Q: What surface of the target, a CBS domain-containing protein from Desulfuromonas, does this nanobody cover?

Target: MDVSTCMRKTVVLAEPDCDFVCLLHKIAAPTPRLAYIVNKDRTLIGVVSARDLLKEVMPSYMNAHLARSISDGADYLKRQAEKARHRCARDIMVKKVISLHPHHQLLQADAIFAERGFNTLPVVDVDNKIIGEITRVDILVHLIGDPFTYNYDGVMDLSQ

Starting nanobody: QVQLVESGGGLVQAGGSLRLSCAASGRTISLYTMAWFRQAPGKEREFVAAVNHNGGTKYADSVKGRFTISRDNAKNTVFLQMNSLKPEDTAVYYCAATLYTNLDLDEEDFDYWGQGTQVTVSS

Predicted starting complex, target first:
């Protein structure tokens, strides 16, 4: 049983010049995802997560003391967000990537999730072109069986 | 959790060839980027070659065209074929492994290291 049996072929892609708002739009889709930064030939060069975007705005651990000394944290966050709007994917992305090949064994792939605390990994071909992604949830769904045999009433509109 | 053991080092005349092996245990290397580094006496450890999980390779300029890195995932082993050896290739050669799949990695990006094997090239 290998990665190809569980991976999904629907991924979020962005070019290196996709700016902060472009990245936010892509990541904030109904199923929050990683954005894979690719060259024109779909070669994978980096990854952007919501955490990476938040680092452009939110104070780090070492900056938390400075943020608490500011009388209005909301004004601080708004100023940081305005600065962040000019940053692009190539500036924000994590360049050191862990990726999988579709023929890697599923059990071995899950060891990476467990060891590194990741929930999602990109899948690339022999030319390092992105062809999909796999999550720990995808592995579980594959092992348990067809997800469409379950009742999905856990998605509820609580606006009432 | 990955143990790496190098072998195949020794004394060789300049212009000769040598093949290093790196046997891995604990986990299969199929997911890992494997690399060779070397350290000459009194010098910093330097990159020699890497092969990622997909078979992509990178070589230091000083060894390009002379050295070939390869992997045999079935044997859980990585090789370094060293041809046209020069006295400046004399060093302790280390095998290293990381889960990062980039080829432009630095020494600190590698999590697992072997103890090294000595290669001595005489003039």
């Amino acid at each position: 049983m290998d990665v190809s049996t569980c991976m999904r072929k629907t991924v979020v892609l962005a070019e290196p010049d996709c700016d902060f708002v472009c990245l936010l739009h892509k990541i904030a889709a109904p199923t929050p995802r990683l954005a894979y930064i690719v060259n024109k030939d779909r070669t994978l060069i980096g990854v952007v997560s919501a955490r990476d975007l938040l680092k452009e705005v939110m104070p780090s651990y070492m900056n938390a003391h400075l943020a608490r000394s500011i009388s209005d944290g909301a004004d601080y966050l708004k100023r940081q967000a305005e600065k962040a709007r000019h940053r692009c994917a190539r500036d924000i992305m994590v360049k050191k990537v862990i990726s999988l090949h579709p023929h890697h064994q599923l059990l071995q792939a899950d060891a990476i999730f467990a060891e590194r605390g990741f929930n999602t990994l990109p899948v690339v071909d022999v030319d390092n072109k992105i062809i999909g992604e796999i999550t720990r949830v995808d592995i579980l769904v594959h092992l348990i069986g067809d997800p469409f045999t379950y009742n999905y009433d856990g998605v509820m509109d609580l606006s009432q | 959790q990955v143990q790496l053991v190098e072998s195949g080092g020794g004394l060789v005349q300049a212009g000769g060839s040598l093949r290093l092996s790196c046997a891995a245990s604990g986990r299969t290397i199929s997911l890992y980027t494997m690399a060779w580094f070397r350290q000459a006496p009194g010098k910093e450890r330097e990159f020699v070659a890497a092969v990622n999980h997909n078979g992509g390779t990178k070589y230091a300029d000083s060894v390009k065209g002379r050295f070939t890195i390869s992997r045999d995932n079935a044997k859980n082993t990585v090789f370094l074929q060293m041809n046209s050896l020069k006295p400046e290739d004399t060093a302790v050669y280390y095998c290293a492994a990381t889960l990062y799949t980039n080829l432009d990695l630095d020494e600190e990006d590698f999590d697992y290291w072997g103890q090294g094997t000595q290669v001595t090239v005489s003039s």

A: It covers the target's loop residues from Lys95 to His104, a helical face from Gln108 to Arg116, and a patch around Val126. Numbering is sequential along each chain, without antibody conventions. All structures and outcomes here are computed, not measured.

Q: What does histidine in place of the binder's Thr28 do? This CDR1 threonine grazes target Gln108.

A: It is predicted to be harmless but no improvement. Histidine also just brushes Gln108, and the parent sequence stays.

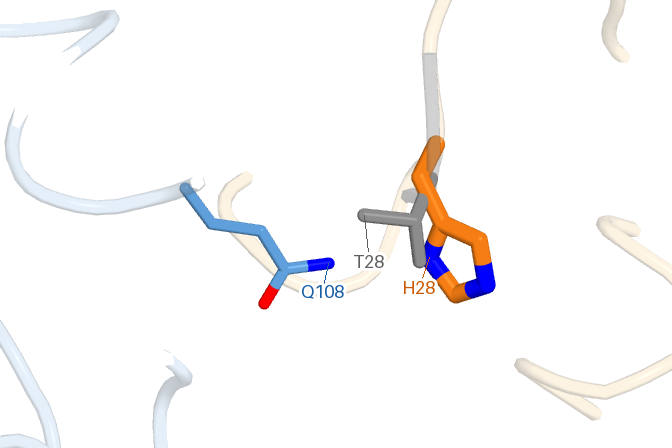
Histidine in place of Thr28 beside Gln108, with the old side chain gray, the new one orange and target residues blue. In every panel, a dashed line is a polar contact in that particular model; a bond that most other predictions lack is treated as absent in the text.

Q: And asparagine in place of His53? In CDR2, this histidine hydrogen-bonds to target Ser99, including its backbone, and rests against Leu100 and His104.

A: The swap is expected to enhance affinity and joins the parent sequence. Asparagine keeps the Ser99 backbone bond and the His104 contact. Binder Asn54 gains a hydrogen bond to target His101, while binder Ser30 loses its backbone bond to His104. The smaller side chain may fit more comfortably.

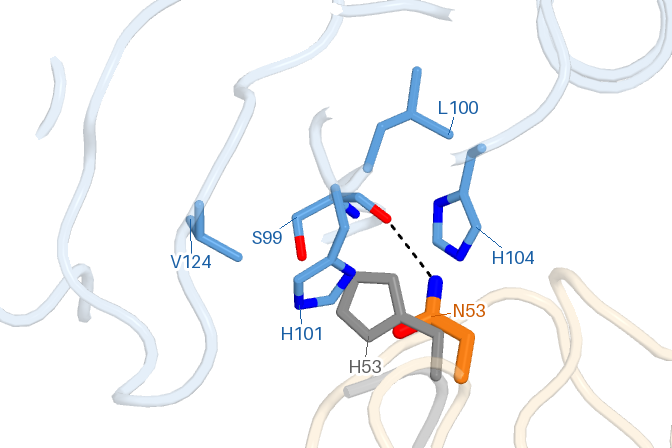
Asparagine in place of His53, with target Ser99, Leu100, His101 and His104.

Q: What about methionine in place of Thr101 and tryptophan in place of Asn102? These CDR3 residues hydrogen-bond to the target backbone at Val97, with Thr101 also bonding to Ser99 and Asn102 to the Lys95 backbone.

A: The variant scores far below the parent sequence, with no reliable binding position. Bulky replacements probably disrupt the close polar pairing, though either could be responsible.

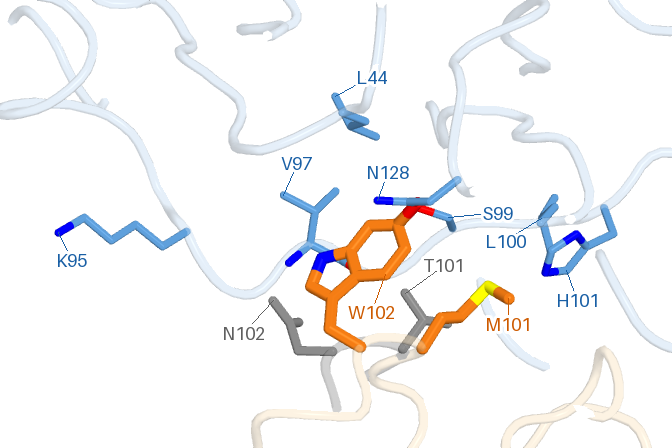
Methionine in place of Thr101 and tryptophan in place of Asn102, with target Lys95, Val97 and Ser99.

Q: With Asn53 present, what about histidine in place of Thr28, which skims target Gln108?

A: Again it scores level with the parent sequence, which stays. The contact remains marginal.

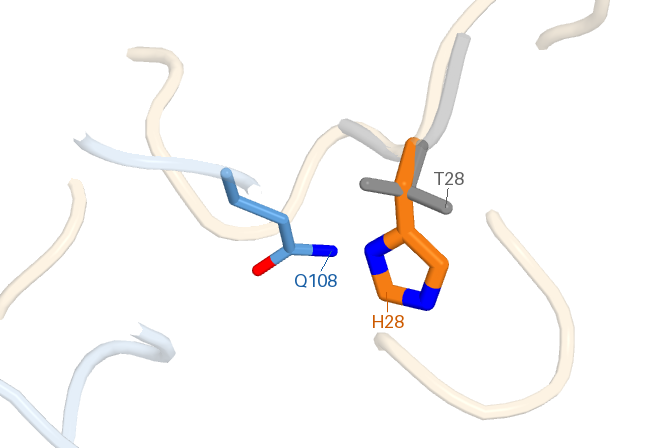
Histidine in place of Thr28, beside target Gln108.

Q: Consider serine in place of Thr28, proline in place of Leu31, asparagine in place of Lys58 and tyrosine in place of Phe110. Thr28 grazes target Gln108, Leu31 lies against Leu100, His104, Gln108 and Ile112, and the others lack steady contacts.

A: Together they are predicted to be very harmful, leaving the docking uncertain. Proline might distort CDR1, but its effect isn't isolated.

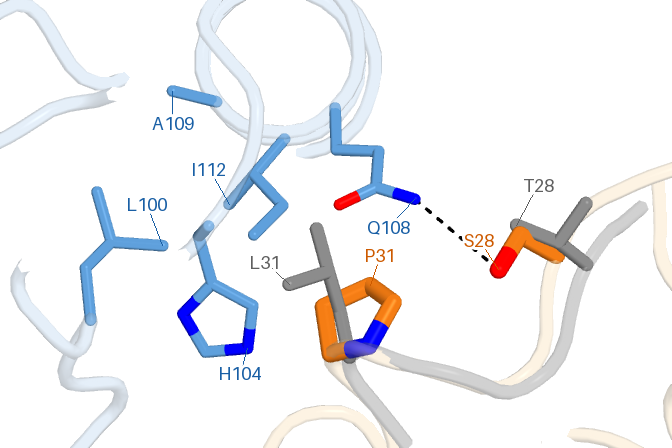
Proline in place of Leu31 and serine in place of Thr28, with target His104, Gln108 and Ile112.

Q: How does glutamate fare in place of Asn54, which bonds to target His101 and touches Val126?

A: It is expected to reduce affinity sharply, and no dependable complex emerges. A negative charge may sit poorly beside the target's Val126 and acidic Asp125.

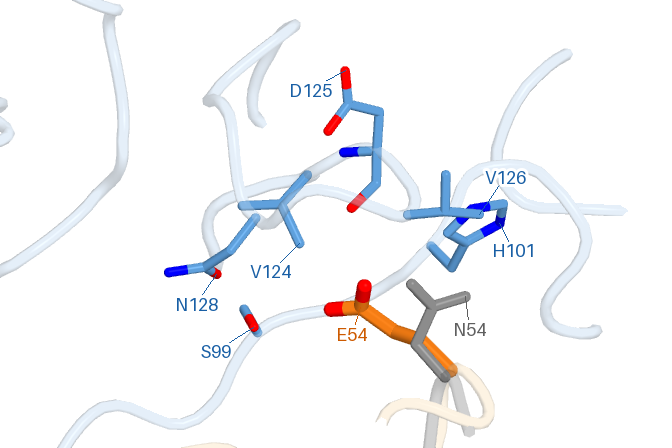
Glutamate in place of Asn54, with target His101, Asp125 and Val126.

Q: And tyrosine in place of Asn53, which bonds to the target's Ser99 backbone and touches His104?

A: This scores far below the parent sequence, without a trustworthy fit. Since asparagine also outdoes histidine, space here is probably tight.

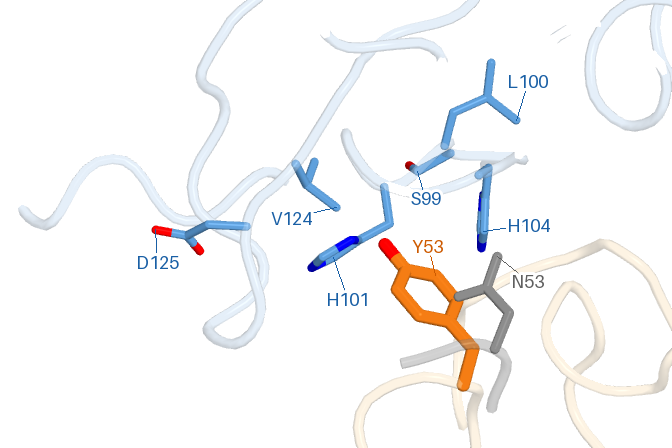
Tyrosine in place of Asn53, with target Ser99, His101 and His104.

Q: What about histidine in place of Thr28, isoleucine in place of both Leu31 and Asn54, and tyrosine in place of Phe110? On the target, Thr28 grazes Gln108, Leu31 meets Leu100, His104, Gln108 and Ile112, Asn54 meets His101 and Val126, and Phe110 has no steady partner.

A: The combination is predicted to be helpful, and all four carry forward. Ile54 gives up the His101 hydrogen bond but nestles against His101, Val124, Val126 and Asn128. His28 now leans on Gln108, Ile31 loses Leu100, and Tyr110 stays clear. Binder Ser30 regains its His104 bond. Covering the valines with a nonpolar side chain plausibly helps, but no swap earns sole credit.

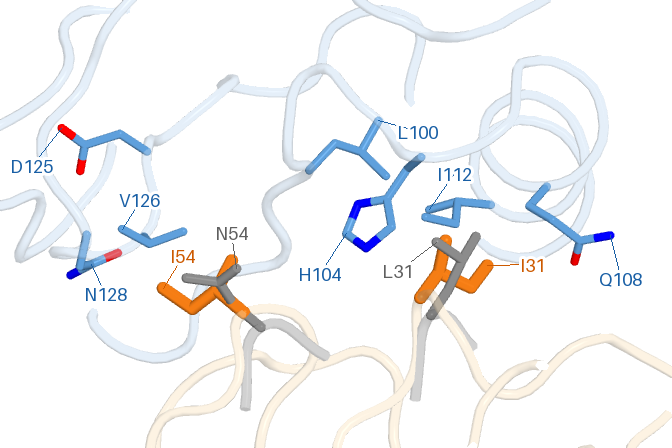
Isoleucine in place of Leu31 and Asn54, with target His104, Ile112, Val126 and Asn128.

Q: And asparagine in place of Lys58, with phenylalanine in place of Leu99? Lys58 lacks steady contacts, while Leu99, in CDR3, touches target Ile98, Ile112 and Arg116.

A: This pair scores above the parent sequence and replaces it. Phe99 keeps those contacts and adds Ala111 and Glu115, and binder Arg27 also reaches Ala111. The ring probably fills this partly hydrophobic surface better, though Asn58, still without contacts, could contribute.

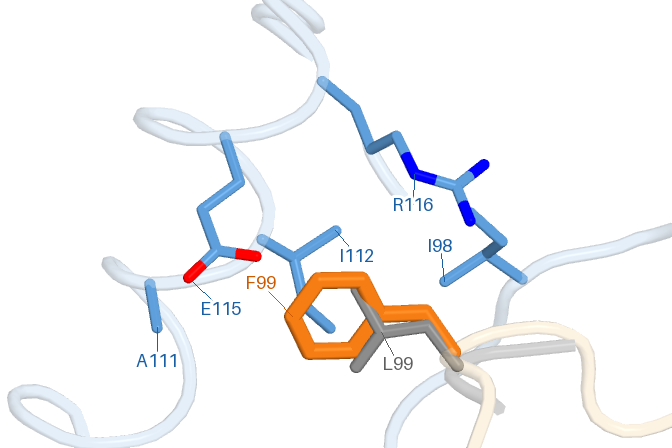
Phenylalanine in place of Leu99, with target Ile98, Ala111, Ile112, Glu115 and Arg116.

Q: Take leucine in place of Ile31, tyrosine in place of Asn52, serine in place of Ile54 and asparagine in place of Asp109. Ile31 touches target His104 and the helix, Asn52 has no steady partner, Ile54 covers the valines, and Asp109 forms a salt bridge with Lys96.

A: They are expected to reduce affinity greatly, and the binder finds no convincing placement. Losing both nonpolar coverage and a charge pair could explain it.

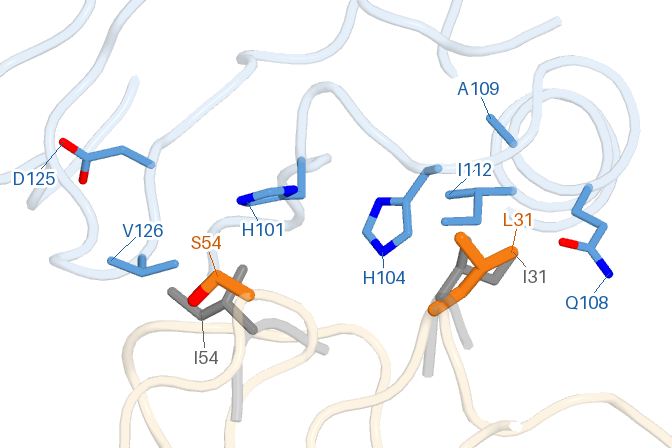
Leucine in place of Ile31 and serine in place of Ile54, with target His104, Ile112 and Val126.

Q: What about tryptophan in place of Tyr100 and tyrosine in place of Asn102? Tyr100 touches target Lys96 and Ile98 and hydrogen-bonds to Arg116, while Asn102 bonds to the Lys95 and Val97 backbone.

A: The pair is predicted to be very harmful. Trp100 reaches target Phe118 but loses the Arg116 bond, and Tyr102 bonds only to Val97, backbone to backbone. Binder Thr101 trades one Val97 bond for one to the Ser99 backbone, and Ile54 leaves Val126. Extra bulk apparently cannot make up for the disturbed bonding.

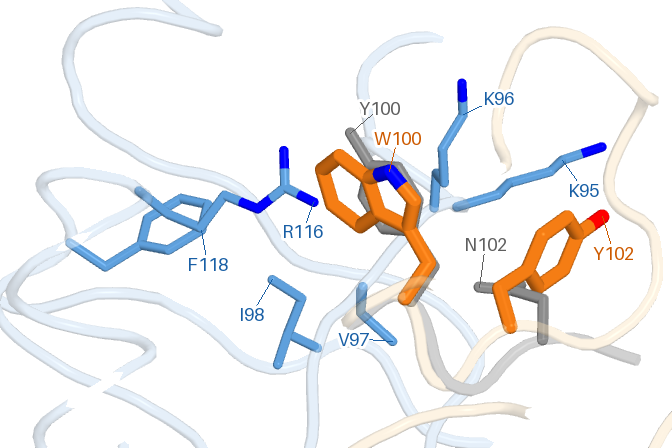
Tryptophan in place of Tyr100 and tyrosine in place of Asn102, with target Lys95, Val97, Arg116 and Phe118.

Q: And valine in place of Leu105, which rests on target Lys96?

A: It scores below the parent sequence. Valine makes no steady contact, probably being too short to reach the lysine.

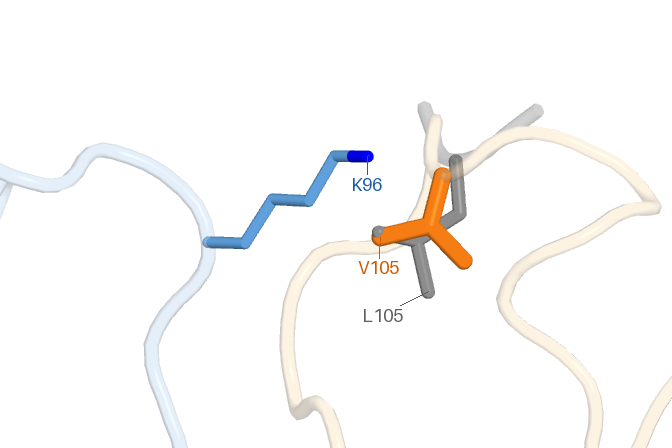
Valine in place of Leu105, beside target Lys96.

Q: How about glycine in place of Ile54, which touches target His101, Val124, Val126 and Asn128?

A: Glycine is expected to reduce affinity. Only a faint His101 contact remains, suggesting that isoleucine's coverage of the valines matters.

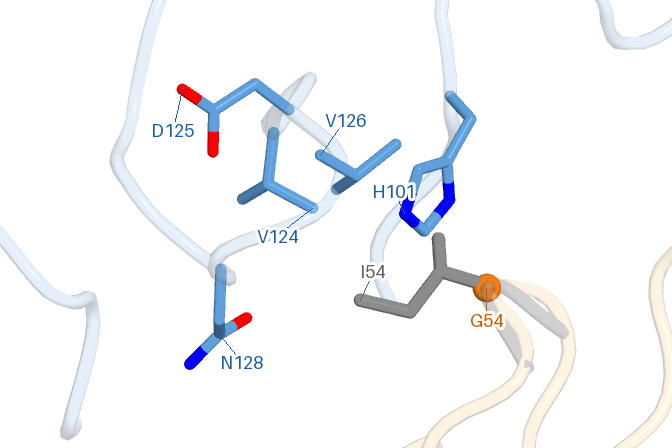
Glycine in place of Ile54, with target His101, Val124, Val126 and Asn128.

Q: And glycine in place of Asp109, the salt-bridge partner of target Lys96?

A: That is predicted to be very harmful. The bridge disappears, and binder Asn102 also loses touch with Lys96. Aspartate may hold the lysine in position for its neighbors.

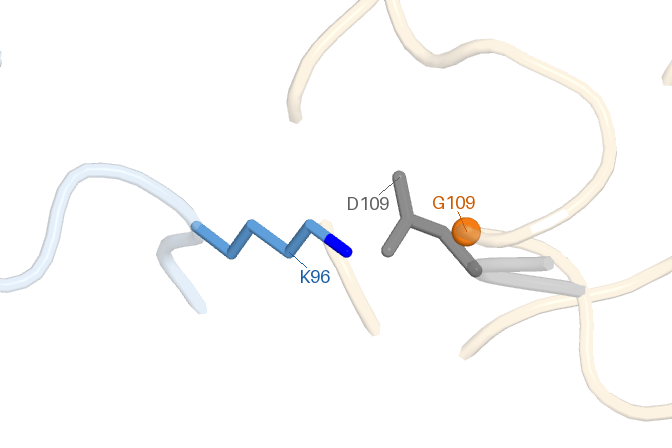
Glycine in place of Asp109, beside target Lys96.

Q: What about glutamate in place of Tyr32, a CDR1 residue just brushing target Glu115?

A: The variant scores far below the parent sequence, with no credible docking. So slight a contact explains little, though repulsion from Glu115 or lost loop support is possible.

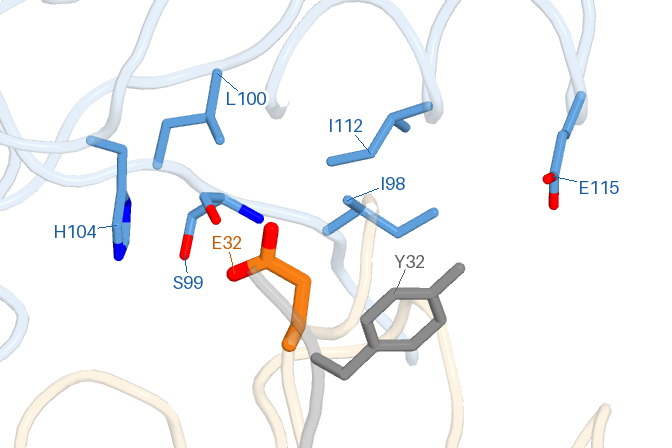
Glutamate in place of Tyr32, laid onto the earlier design's pose, with target Ile112 and Glu115.

Q: And lysine in place of Tyr100, which contacts target Lys96, Ile98 and Arg116?

A: It is expected to reduce affinity severely, and the complex becomes uncertain. Lysine likely sacrifices ring packing while placing a positive charge near two others.

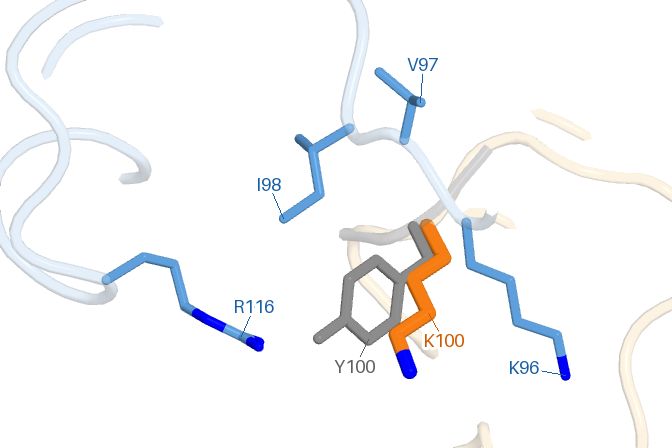
Lysine in place of Tyr100, with target Lys96, Ile98 and Arg116.

Q: Consider arginine in place of both Ser30 and Tyr100, valine in place of Phe99 and glutamate in place of Asp111. On the target, Ser30 bonds to His104, Phe99 covers Ile98 and the helix, Tyr100 touches Lys96, Ile98 and Arg116, and Asp111 pairs with Arg116.

A: The set is predicted to be very harmful, with no well-defined placement. Reduced packing and charge repulsion are plausible causes, but cannot be separated.

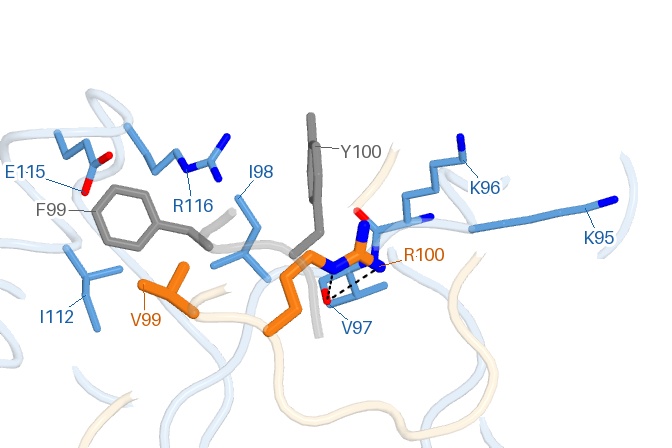
Valine in place of Phe99 and arginine in place of Tyr100, with target Lys96, Ile98, Ile112 and Arg116.

Q: Which design is best overall?

A: The one carrying His28, Ile31, Asn53, Ile54, Asn58, Phe99 and Tyr110. It scores far above the start, with a confidently predicted interface.

Final nanobody: QVQLVESGGGLVQAGGSLRLSCAASGRHISIYTMAWFRQAPGKEREFVAAVNNIGGTNYADSVKGRFTISRDNAKNTVFLQMNSLKPEDTAVYYCAATFYTNLDLDEEDYDYWGQGTQVTVSS

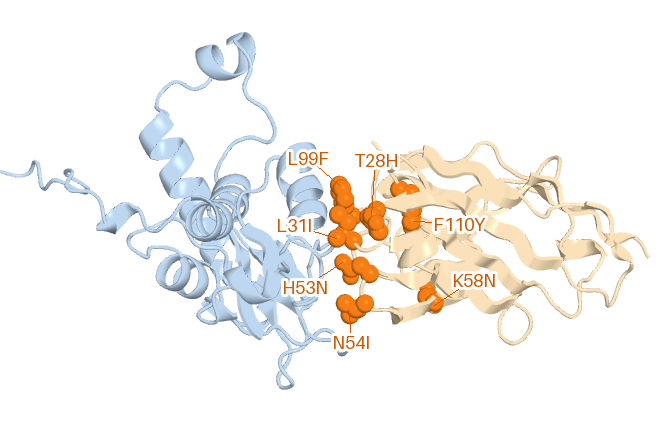
The whole final complex, with the target pale blue, the binder pale orange and side chains that differ from the start as orange spheres.

Q: What does this target want from a binder?

A: The predictions favor nonpolar coverage framed by polar bonds. Binder Phe99 and Ile31 cover the helix around target Ile112, Ile54 covers Val124 and Val126, and Leu105 reaches Lys96. Compact, polar Asn53, Thr101 and Asn102 bond to the target backbone at Lys95, Val97 and Ser99. Binder Tyr100 supplies both a ring and a bond to Arg116. Binder Asp109, Asp111 and Arg27 pair with target Lys96, Arg116 and Glu115 respectively, though only Asp109 is tested alone.

In the binder, the predictions argue against bulk at 53 and probably 101 and 102, glutamate at 32 or 54, positive charge at 100, and trimming the side chains at 54, 105 or 109.